The target was a DUF2059 domain-containing protein from Vibrionales.

Target sequence: MKVSTGYKLLALASVILIAYGSAWLKAYSLSENYFAYAEQQYEQGELVTALKGMNKLELRIEDEYLGGYQQVIETWRNATLGPKPDAYYQSLDKPALIIEQLNEQQLMEFIEIYVQLDSRYVPTAADQLRRLAKQSGNDALYQEMTEFLTEAFPRYKMKEI

Starting binder: NPPAEIFLSFQIKRILREGGPNVEEEIEEAIERHEELEEIREEMEKEGYGLFGYSFSPYYKVIHSAIHYLFLN

Predicted structure:
Amino acid sequence: MKVSTGYKLLALASVILIAYGSAWLKAYSLSENYFAYAEQQYEQGELVTALKGMNKLELRIEDEYLGGYQQVIETWRNATLGPKPDAYYQSLDKPALIIEQLNEQQLMEFIEIYVQLDSRYVPTAADQLRRLAKQSGNDALYQEMTEFLTEAFPRYKMKEI
Amino acid sequence: NPPAEIFLSFQIKRILREGGPNVEEEIEEAIERHEELEEIREEMEKEGYGLFGYSFSPYYKVIHSAIHYLFLN
Repeated sequence: MKVSTGYKLLALASVILIAYGSAWLKAYSLSENYFAYAEQQYEQGELVTALKGMNKLELRIEDEYLGGYQQVIETWRNATLGPKPDAYYQSLDKPALIIEQLNEQQLMEFIEIYVQLDSRYVPTAADQLRRLAKQSGNDALYQEMTEFLTEAFPRYKMKEI
Repeated sequence: NPPAEIFLSFQIKRILREGGPNVEEEIEEAIERHEELEEIREEMEKEGYGLFGYSFSPYYKVIHSAIHYLFLN
């Protein structure tokens, strides 16, 4: 028995609606959990954790992974059509805000870990470290970060000092 | 991973420039940490464990399979 073309089109439309609804609901649920975790960590002064989520070096398989502001943003930046939640818009300014609050030691450690694990925001952190080095008169570090950004992230546009 | 290798080379240069009493040990530790981080990164990529955030890709695969099953099979 052959299934009519009309029935096939109805089945396809149903699959699309279910897939879209499921995808949106999962994205919303994940981003709400991540945003709540990020806000909690930010309030506690755990700035890097608020941005990047749970420390990937110490993840346990049995624990639910909780992302930070980065993962909230990434959930919706490349998403399909549909409304984006307030958590997305509230997260957009957090990466720059957090990186500006890190000291030289925190910035160096951030770069060391995340250049390997997840380089999102590593150029931003290196650029901030470059600016702090200039301000403190640390010419060696300033030049090192300039060369690192040029070689490792050639498309990144360094901020003017 | 070129950015990580570039960063390691700058770490080693910095250790050599500062020249403390434990230069050889510090260089070995930097290399060991770099390799440890690379192993962690590879493990996370292989398992797909929360590493790159949410993706809509699985839902598009379901739609493609339905089209293939209903119209091409």

All structures and binding effects here were predicted from modelled interfaces, and none was measured.

## Candidate 1

With R14L+R33Q, the binder was predicted to bind more loosely than the starting design, which remained the incumbent. On binder helix 1, R14 had formed a salt bridge with target E144 and lain against M108; leucine only packed on E144. On helix 2, R33 had paired with target E112, which glutamine hardly reached. Removing positive charge opposite these glutamates probably hurt, despite a new bridge from binder K13 to target E147.

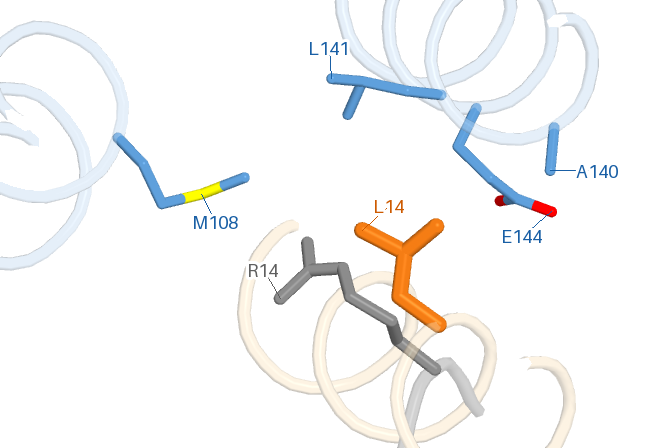
R14L near target M108 and E144, with the old side chain gray, the new one orange and target residues blue. Each close-up shows one of several predicted models, with close polar atoms joined by dashes; some don't hold up in repeat predictions, and the text doesn't count them.

## Candidate 2

In the presence of N1Y+E38H, predicted binding appeared unaffected, and the incumbent stayed. The binder's terminal N1 had hydrogen-bonded to the target's V115 backbone, and E38 on helix 2 to target Q116. Neither replacement kept its bond. Both bonds may have been dispensable, or offset by a new one from binder Q11 to target E112.

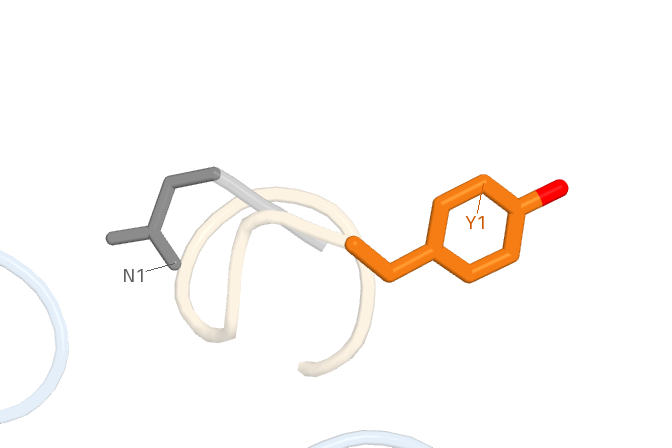
N1Y, with the old binder laid onto the new pose and no target residue close enough to draw.

## Candidate 3

Once R17E+R33E+F56Y was made, the binder was expected to grip more loosely than the incumbent, and the set was dropped. Binder R17 and R33 lost their salt bridges to target E144 and E112, and the new glutamates plausibly repelled those acidic partners. On helix 3, Y56 also failed to keep the phenylalanine's packing against target A23 and A79, so charge need not have been the whole explanation.

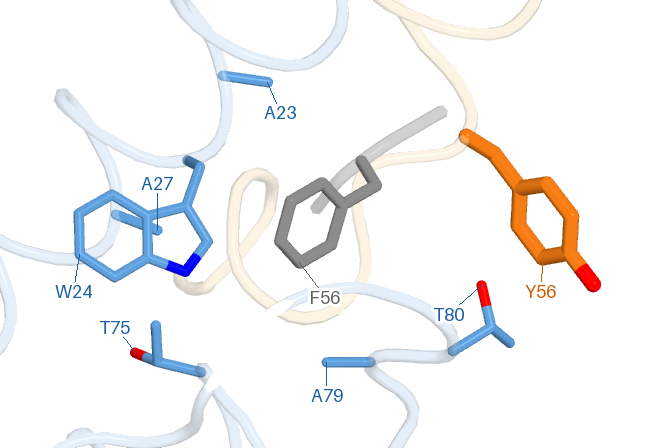
F56Y, with target A23, A27 and A79 among the residues drawn.

## Candidate 4

F7N+R41S+G50L gave looser predicted binding and was discarded. Binder F7, on helix 1, had nestled among target M108, I111, E112, V115 and F148; the small, polar asparagine reached only V115 and F148. On helix 2, S41 kept the contact with target L117 and added a bond to the Q116 backbone, while loop position 50 had no steady partner either way. Underfilling the largely hydrophobic pocket was the likeliest cost.

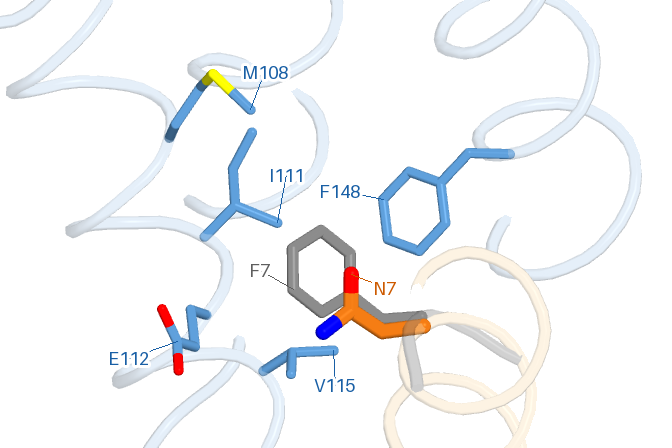
F7N among target M108, I111, E112, V115 and F148.

## Candidate 5

With R17K+A66M+L70F, modelled binding appeared unchanged, leaving the incumbent in place. Binder K17 did not retain the salt bridge to target E144, suggesting that this particular bridge was expendable. On helix 4, M66 only grazed target V15, where alanine had packed, and F70 traded contacts with target K8 and A11 for L12. The extra bulk brought no evident benefit.

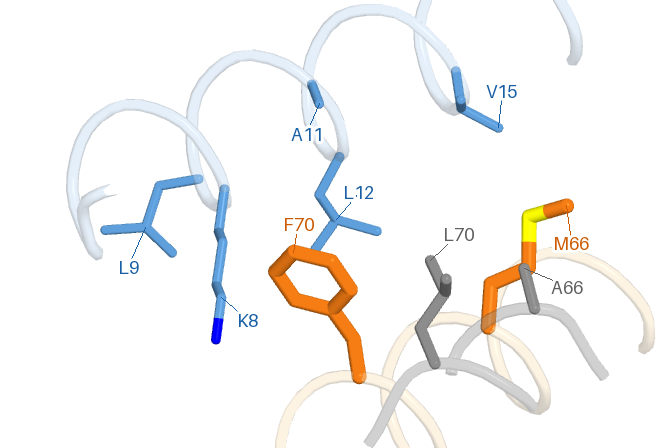
L70F and A66M beside target K8, A11, L12 and V15.

## Candidate 6

After Q11R+V62Y, the binder was predicted to hold the target less tightly, so neither mutation was kept. On helix 1, R11 turned a marginal contact with target E112 into a salt bridge. On helix 4, V62 had brushed target V15, and tyrosine found no steady partner. Binder R41 meanwhile lost target L117, and Y54 lost A23. Those losses may have outweighed the attractive charge pair, though the mutation responsible was unclear.

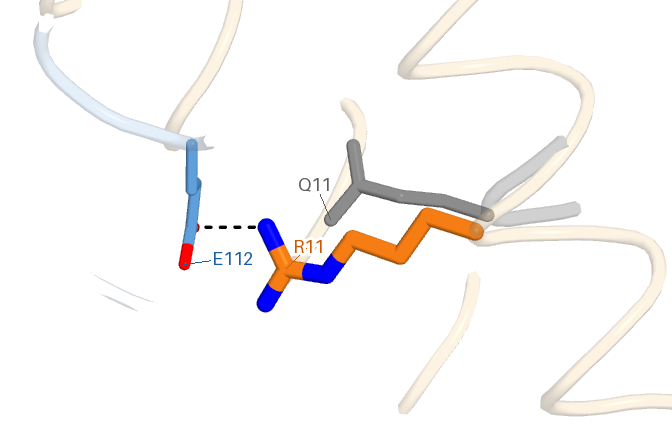
Q11R beside target E112.

## Candidate 7

F10H+E38K+I67A made predicted binding far weaker, and the incumbent stood. Binder F10 had lain against target E144, E147, F148 and E151, E38 had bonded to Q116, and I67 on helix 4 had packed against L12. The mutant could not be placed on the target with confidence, so there were no reliable new contacts to explain the drop.

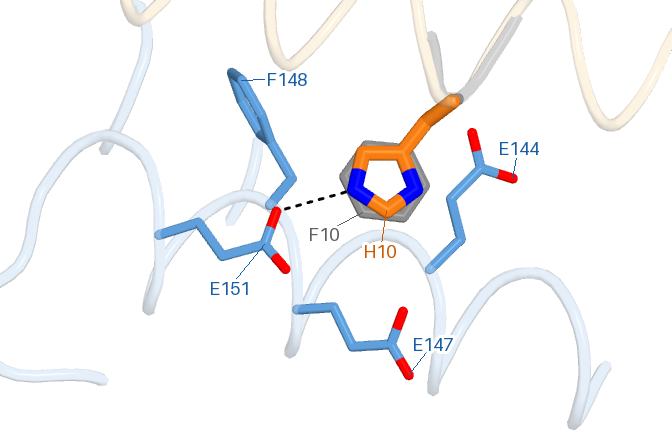
F10H with target E144, E147, F148 and E151.

## Candidate 8

In the presence of R41Q+F71Y, computed binding appeared much the same, and the pair was not adopted. Binder residue 41 moved from target L117 to Q116, hydrogen-bonding to both its backbone and side chain, while binder H34 lost its hold on that glutamine. This looked like an exchange of partners. On helix 4, Y71 gave up the phenylalanine's packing on target K8, L9 and L12 without an apparent net penalty.

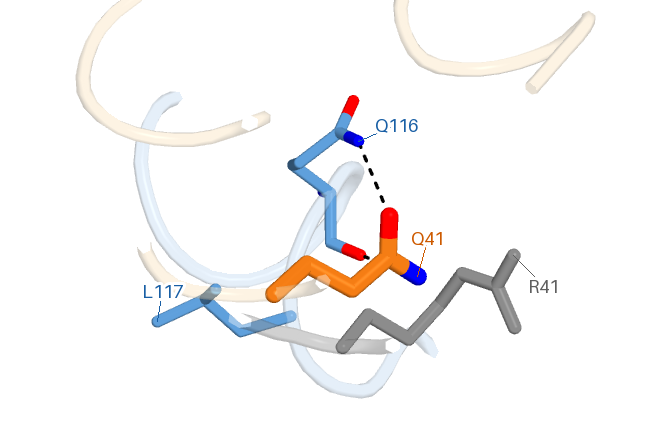
R41Q beside target Q116 and L117.

## Candidate 9

Once E47D+L51A was made, the binder was expected to grip about as tightly as the incumbent, which was retained. Position 47, on binder helix 2, had no steady contact with either acid. Trimming L51 on helix 3 removed its packing against target K56, a contact that seemed to contribute little.

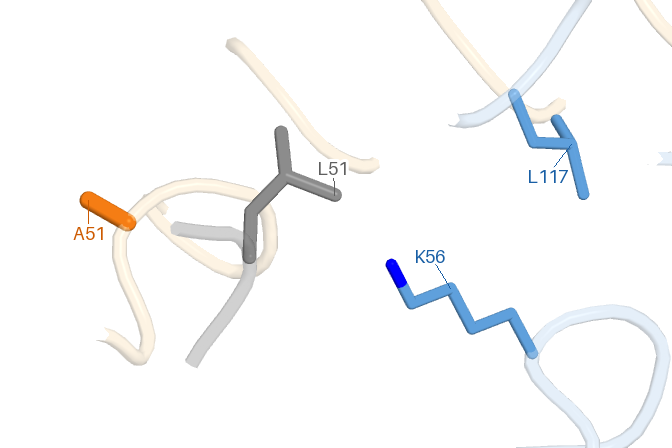
L51A with target K56 and L117.

## Candidate 10

With N1H+Y54M, the binder was predicted to bind just like the incumbent, and nothing was carried forward. Binder H1 lost the bond to the target's V115 backbone. On helix 3, Y54 had bonded to the target's A23 backbone and packed against A23, K26, A27, L30 and T75; methionine instead lay among Y20, A23, W24 and W76. Such an easy exchange suggested a rather unspecific contact.

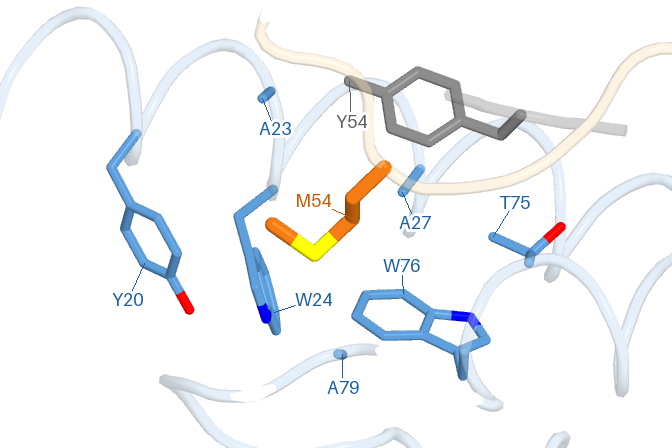
Y54M near target Y20, A23, W24 and W76, with the old binder laid onto the new pose.

## Candidate 11

In the presence of F10H+L70I, predicted binding appeared enhanced, and this design became the incumbent. Binder H10 preserved the packing on target E144, E147 and F148 and added a hydrogen bond to E151. A ring that can donate hydrogen bonds plausibly suited this acidic rim better than phenylalanine. Binder I70 lost a backbone bond to target K8 but added packing on L12, and binder Q11 gained a bond to target E112. Neither mutation was tested alone.

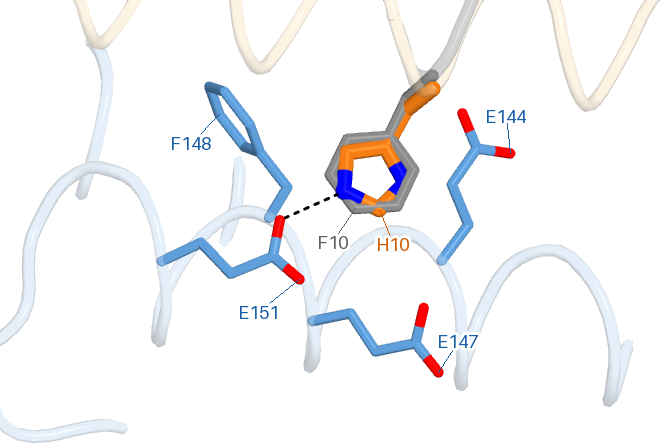
F10H against target E144, E147, F148 and E151.

## Candidate 12

After E35L+M44R+I70L, the expected grip matched that of the incumbent, which stayed. On binder helix 2, position 35 remained without a steady partner, while R44 kept the packing on target K56 and added a bond to its backbone. Binder L70 recovered its backbone bond to target K8. That this reversion was tolerated pointed, indirectly, to H10 as the more useful of the preceding pair.

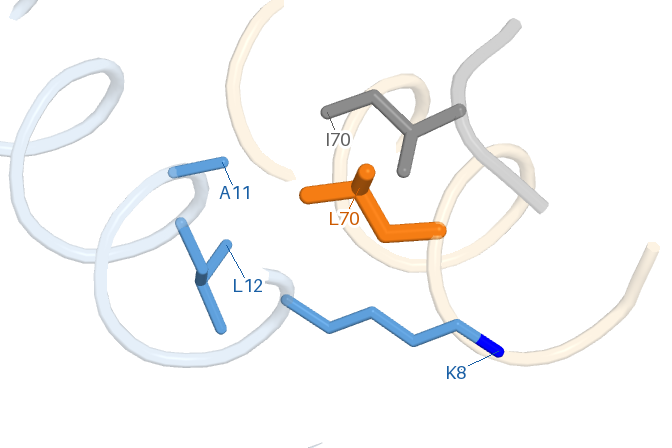
I70L beside target K8, A11 and L12.

## Candidate 13

L37K+F71W left predicted binding about level and was not kept. Binder L37, on helix 2, had packed on target Q116 and L117. Lysine gave up L117 but lay along L57, I113 and Q116 and formed a salt bridge with E112. Binder W71 reached target K8 and L9, where the incumbent's phenylalanine had no steady contact. The added contacts did not explain the flat result.

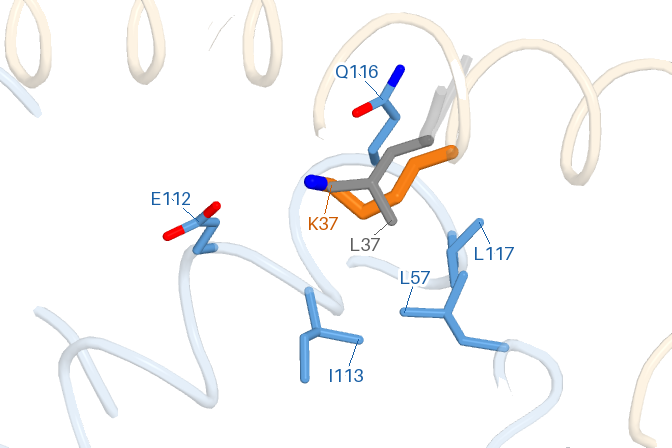
L37K among target L57, E112, I113, Q116 and L117.

## Candidate 14

With Y59E+I70K, modelled binding appeared unaffected, so the incumbent remained. Both positions lay on binder helix 4. Residue 59 left target S22 and A23 and only brushed Y65, while K70 lost the packing on target K8, A11 and L12. The pose shifted, and binder Y54 let go of target K26 and L30. The target's N-terminal region therefore seemed to be an optional partner.

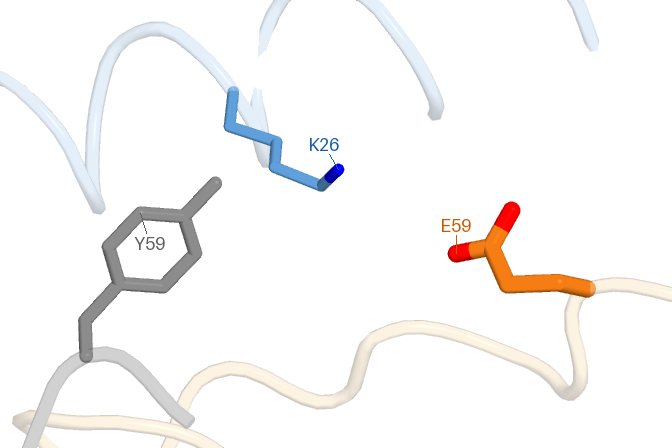
Y59E with target K26, the old binder laid onto the new pose.

## Candidate 15

Once E38K+S55L+Y59R was made, the binder was predicted to grip more tightly, and it replaced the incumbent. Binder K38, like the glutamate before it, only skimmed target Q116. On helix 3, L55 gained a faint touch on target L30 and Y34, and on helix 4, R59 lost the tyrosine's packing on S22 and A23.

These contacts did not explain the gain. The pose shifted, however: binder H34 and R41 gained hydrogen bonds to target Q116, and helix 4 now lay against L57, I113 and L117. That rearrangement, or the added positive charge facing an acidic site, may have helped, but no single mutation could be credited.

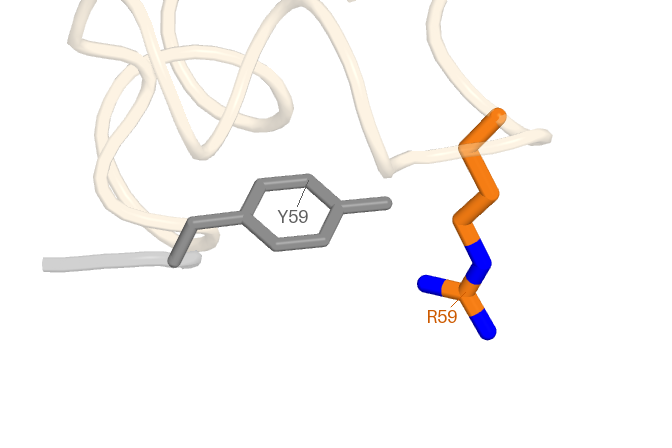
Y59R, with the old binder laid onto the new pose and no target residue near enough to draw.

## Candidate 16

With F7Y+K38Q+F71Y, the binder was predicted to bind like the incumbent, and the set was passed over. Binder Y7 kept target I111, E112 and F148 but lost M108 and V115 as the pose shifted. Retaining an aromatic ring apparently sufficed. Binder Q38 stayed marginal at target Q116, and Y71 lost the contact with target I113.

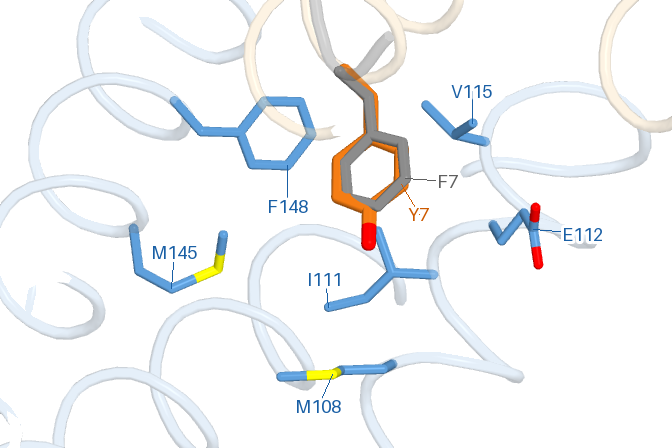
F7Y among target M108, I111, E112, V115 and F148.

## Candidate 17

In the presence of P3E+I67A, predicted binding appeared greatly diminished, and the incumbent held. Binder P3, at the start of helix 1, had packed on target F153, and I67 on target L117. No trustworthy pose emerged for the mutant. I67A was common to this collapse and that of candidate 7, whose other mutations had since been accepted. Losing the isoleucine's bulk was thus the prime suspect, whether for the interface or the binder's own fold, though P3E could have contributed.

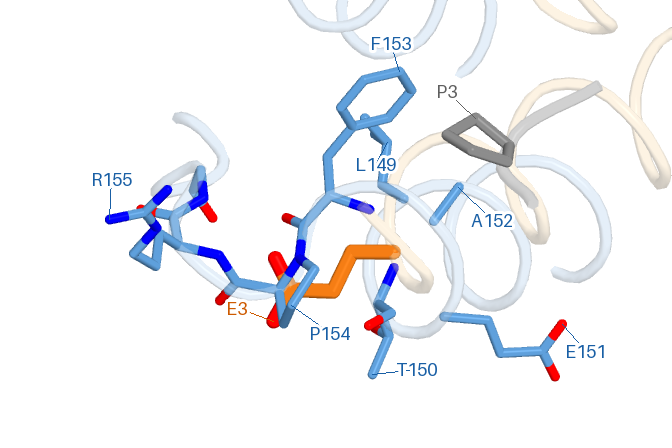
P3E near target E151, A152 and F153, with the variant laid onto the earlier design's pose.

## Candidate 18

After P3R+F7Y+K61P, the binder was expected to grip about as tightly as the incumbent, which was kept. Binder R3 retained target F153, packed on A152, and hydrogen-bonded to S119 and the A152 backbone, so proline seemed inessential there. Binder Y7 again occupied the pocket, minus target M108. On helix 4, P61 lost the lysine's bond to the target's D63 backbone. The pose shifted, and gains and losses may have cancelled.

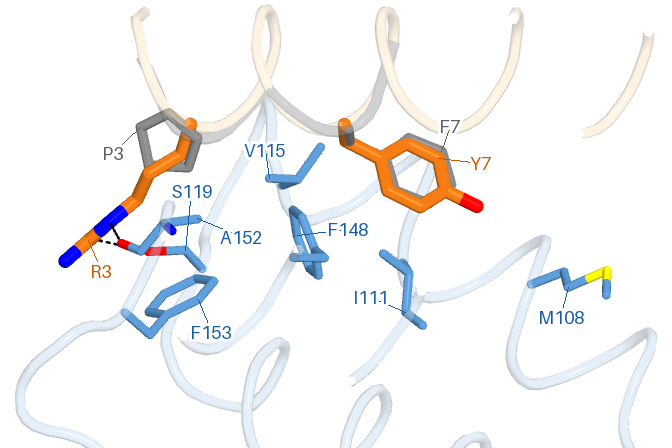
F7Y and P3R near target I111, V115, S119, F148, A152 and F153.

## The final design

The best design was candidate 15, carrying F10H+E38K+S55L+Y59R+L70I relative to the start. Its predicted binding was far better than the starting binder's, and its interface was modelled with confidence.

Final binder: NPPAEIFLSHQIKRILREGGPNVEEEIEEAIERHEELKEIREEMEKEGYGLFGYLFSPRYKVIHSAIHYIFLN

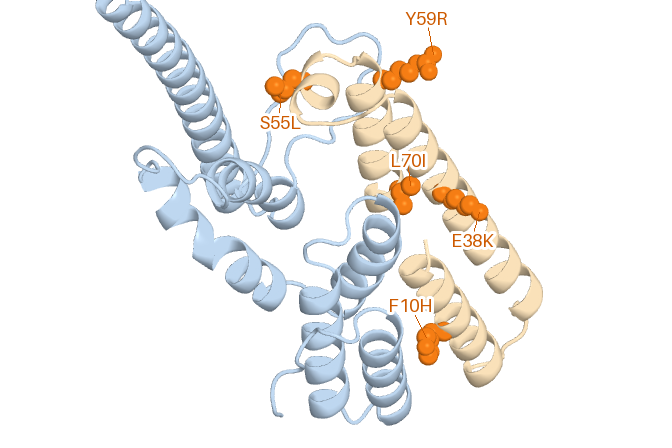
The final complex, with the target pale blue, the binder pale orange and side chains that differ from the start as orange spheres.

## What the target wanted

The predictions favored an interface built on binder helices 1 and 2. Position 7 called for an aromatic ring, phenylalanine or tyrosine, in the pocket lined by target I111, V115 and F148, with binder P3, A4 and I6 packing nearby. Around it, the acidic rim suited histidine at binder position 10, bonded to target E151, and arginines at 14 and 33, paired with target E144 and E112.

Target Q116 offered hydrogen bonds to binder H34 and R41, while target L117 took hydrophobic packing from binder L37, I40 and I67. Helix 4 completed the final interface along the target loop containing N55, K56, L57, D63 and Y65. Contacts with the target's N-terminal region came and went and were absent at the end.

The predictions argued against a small polar residue at binder position 7, stripping or reversing the positive charges opposite target E112 and E144, and above all shrinking I67 to alanine. An extra salt bridge did not guarantee a predicted gain. Because every candidate combined mutations, each of these preferences remained an inference.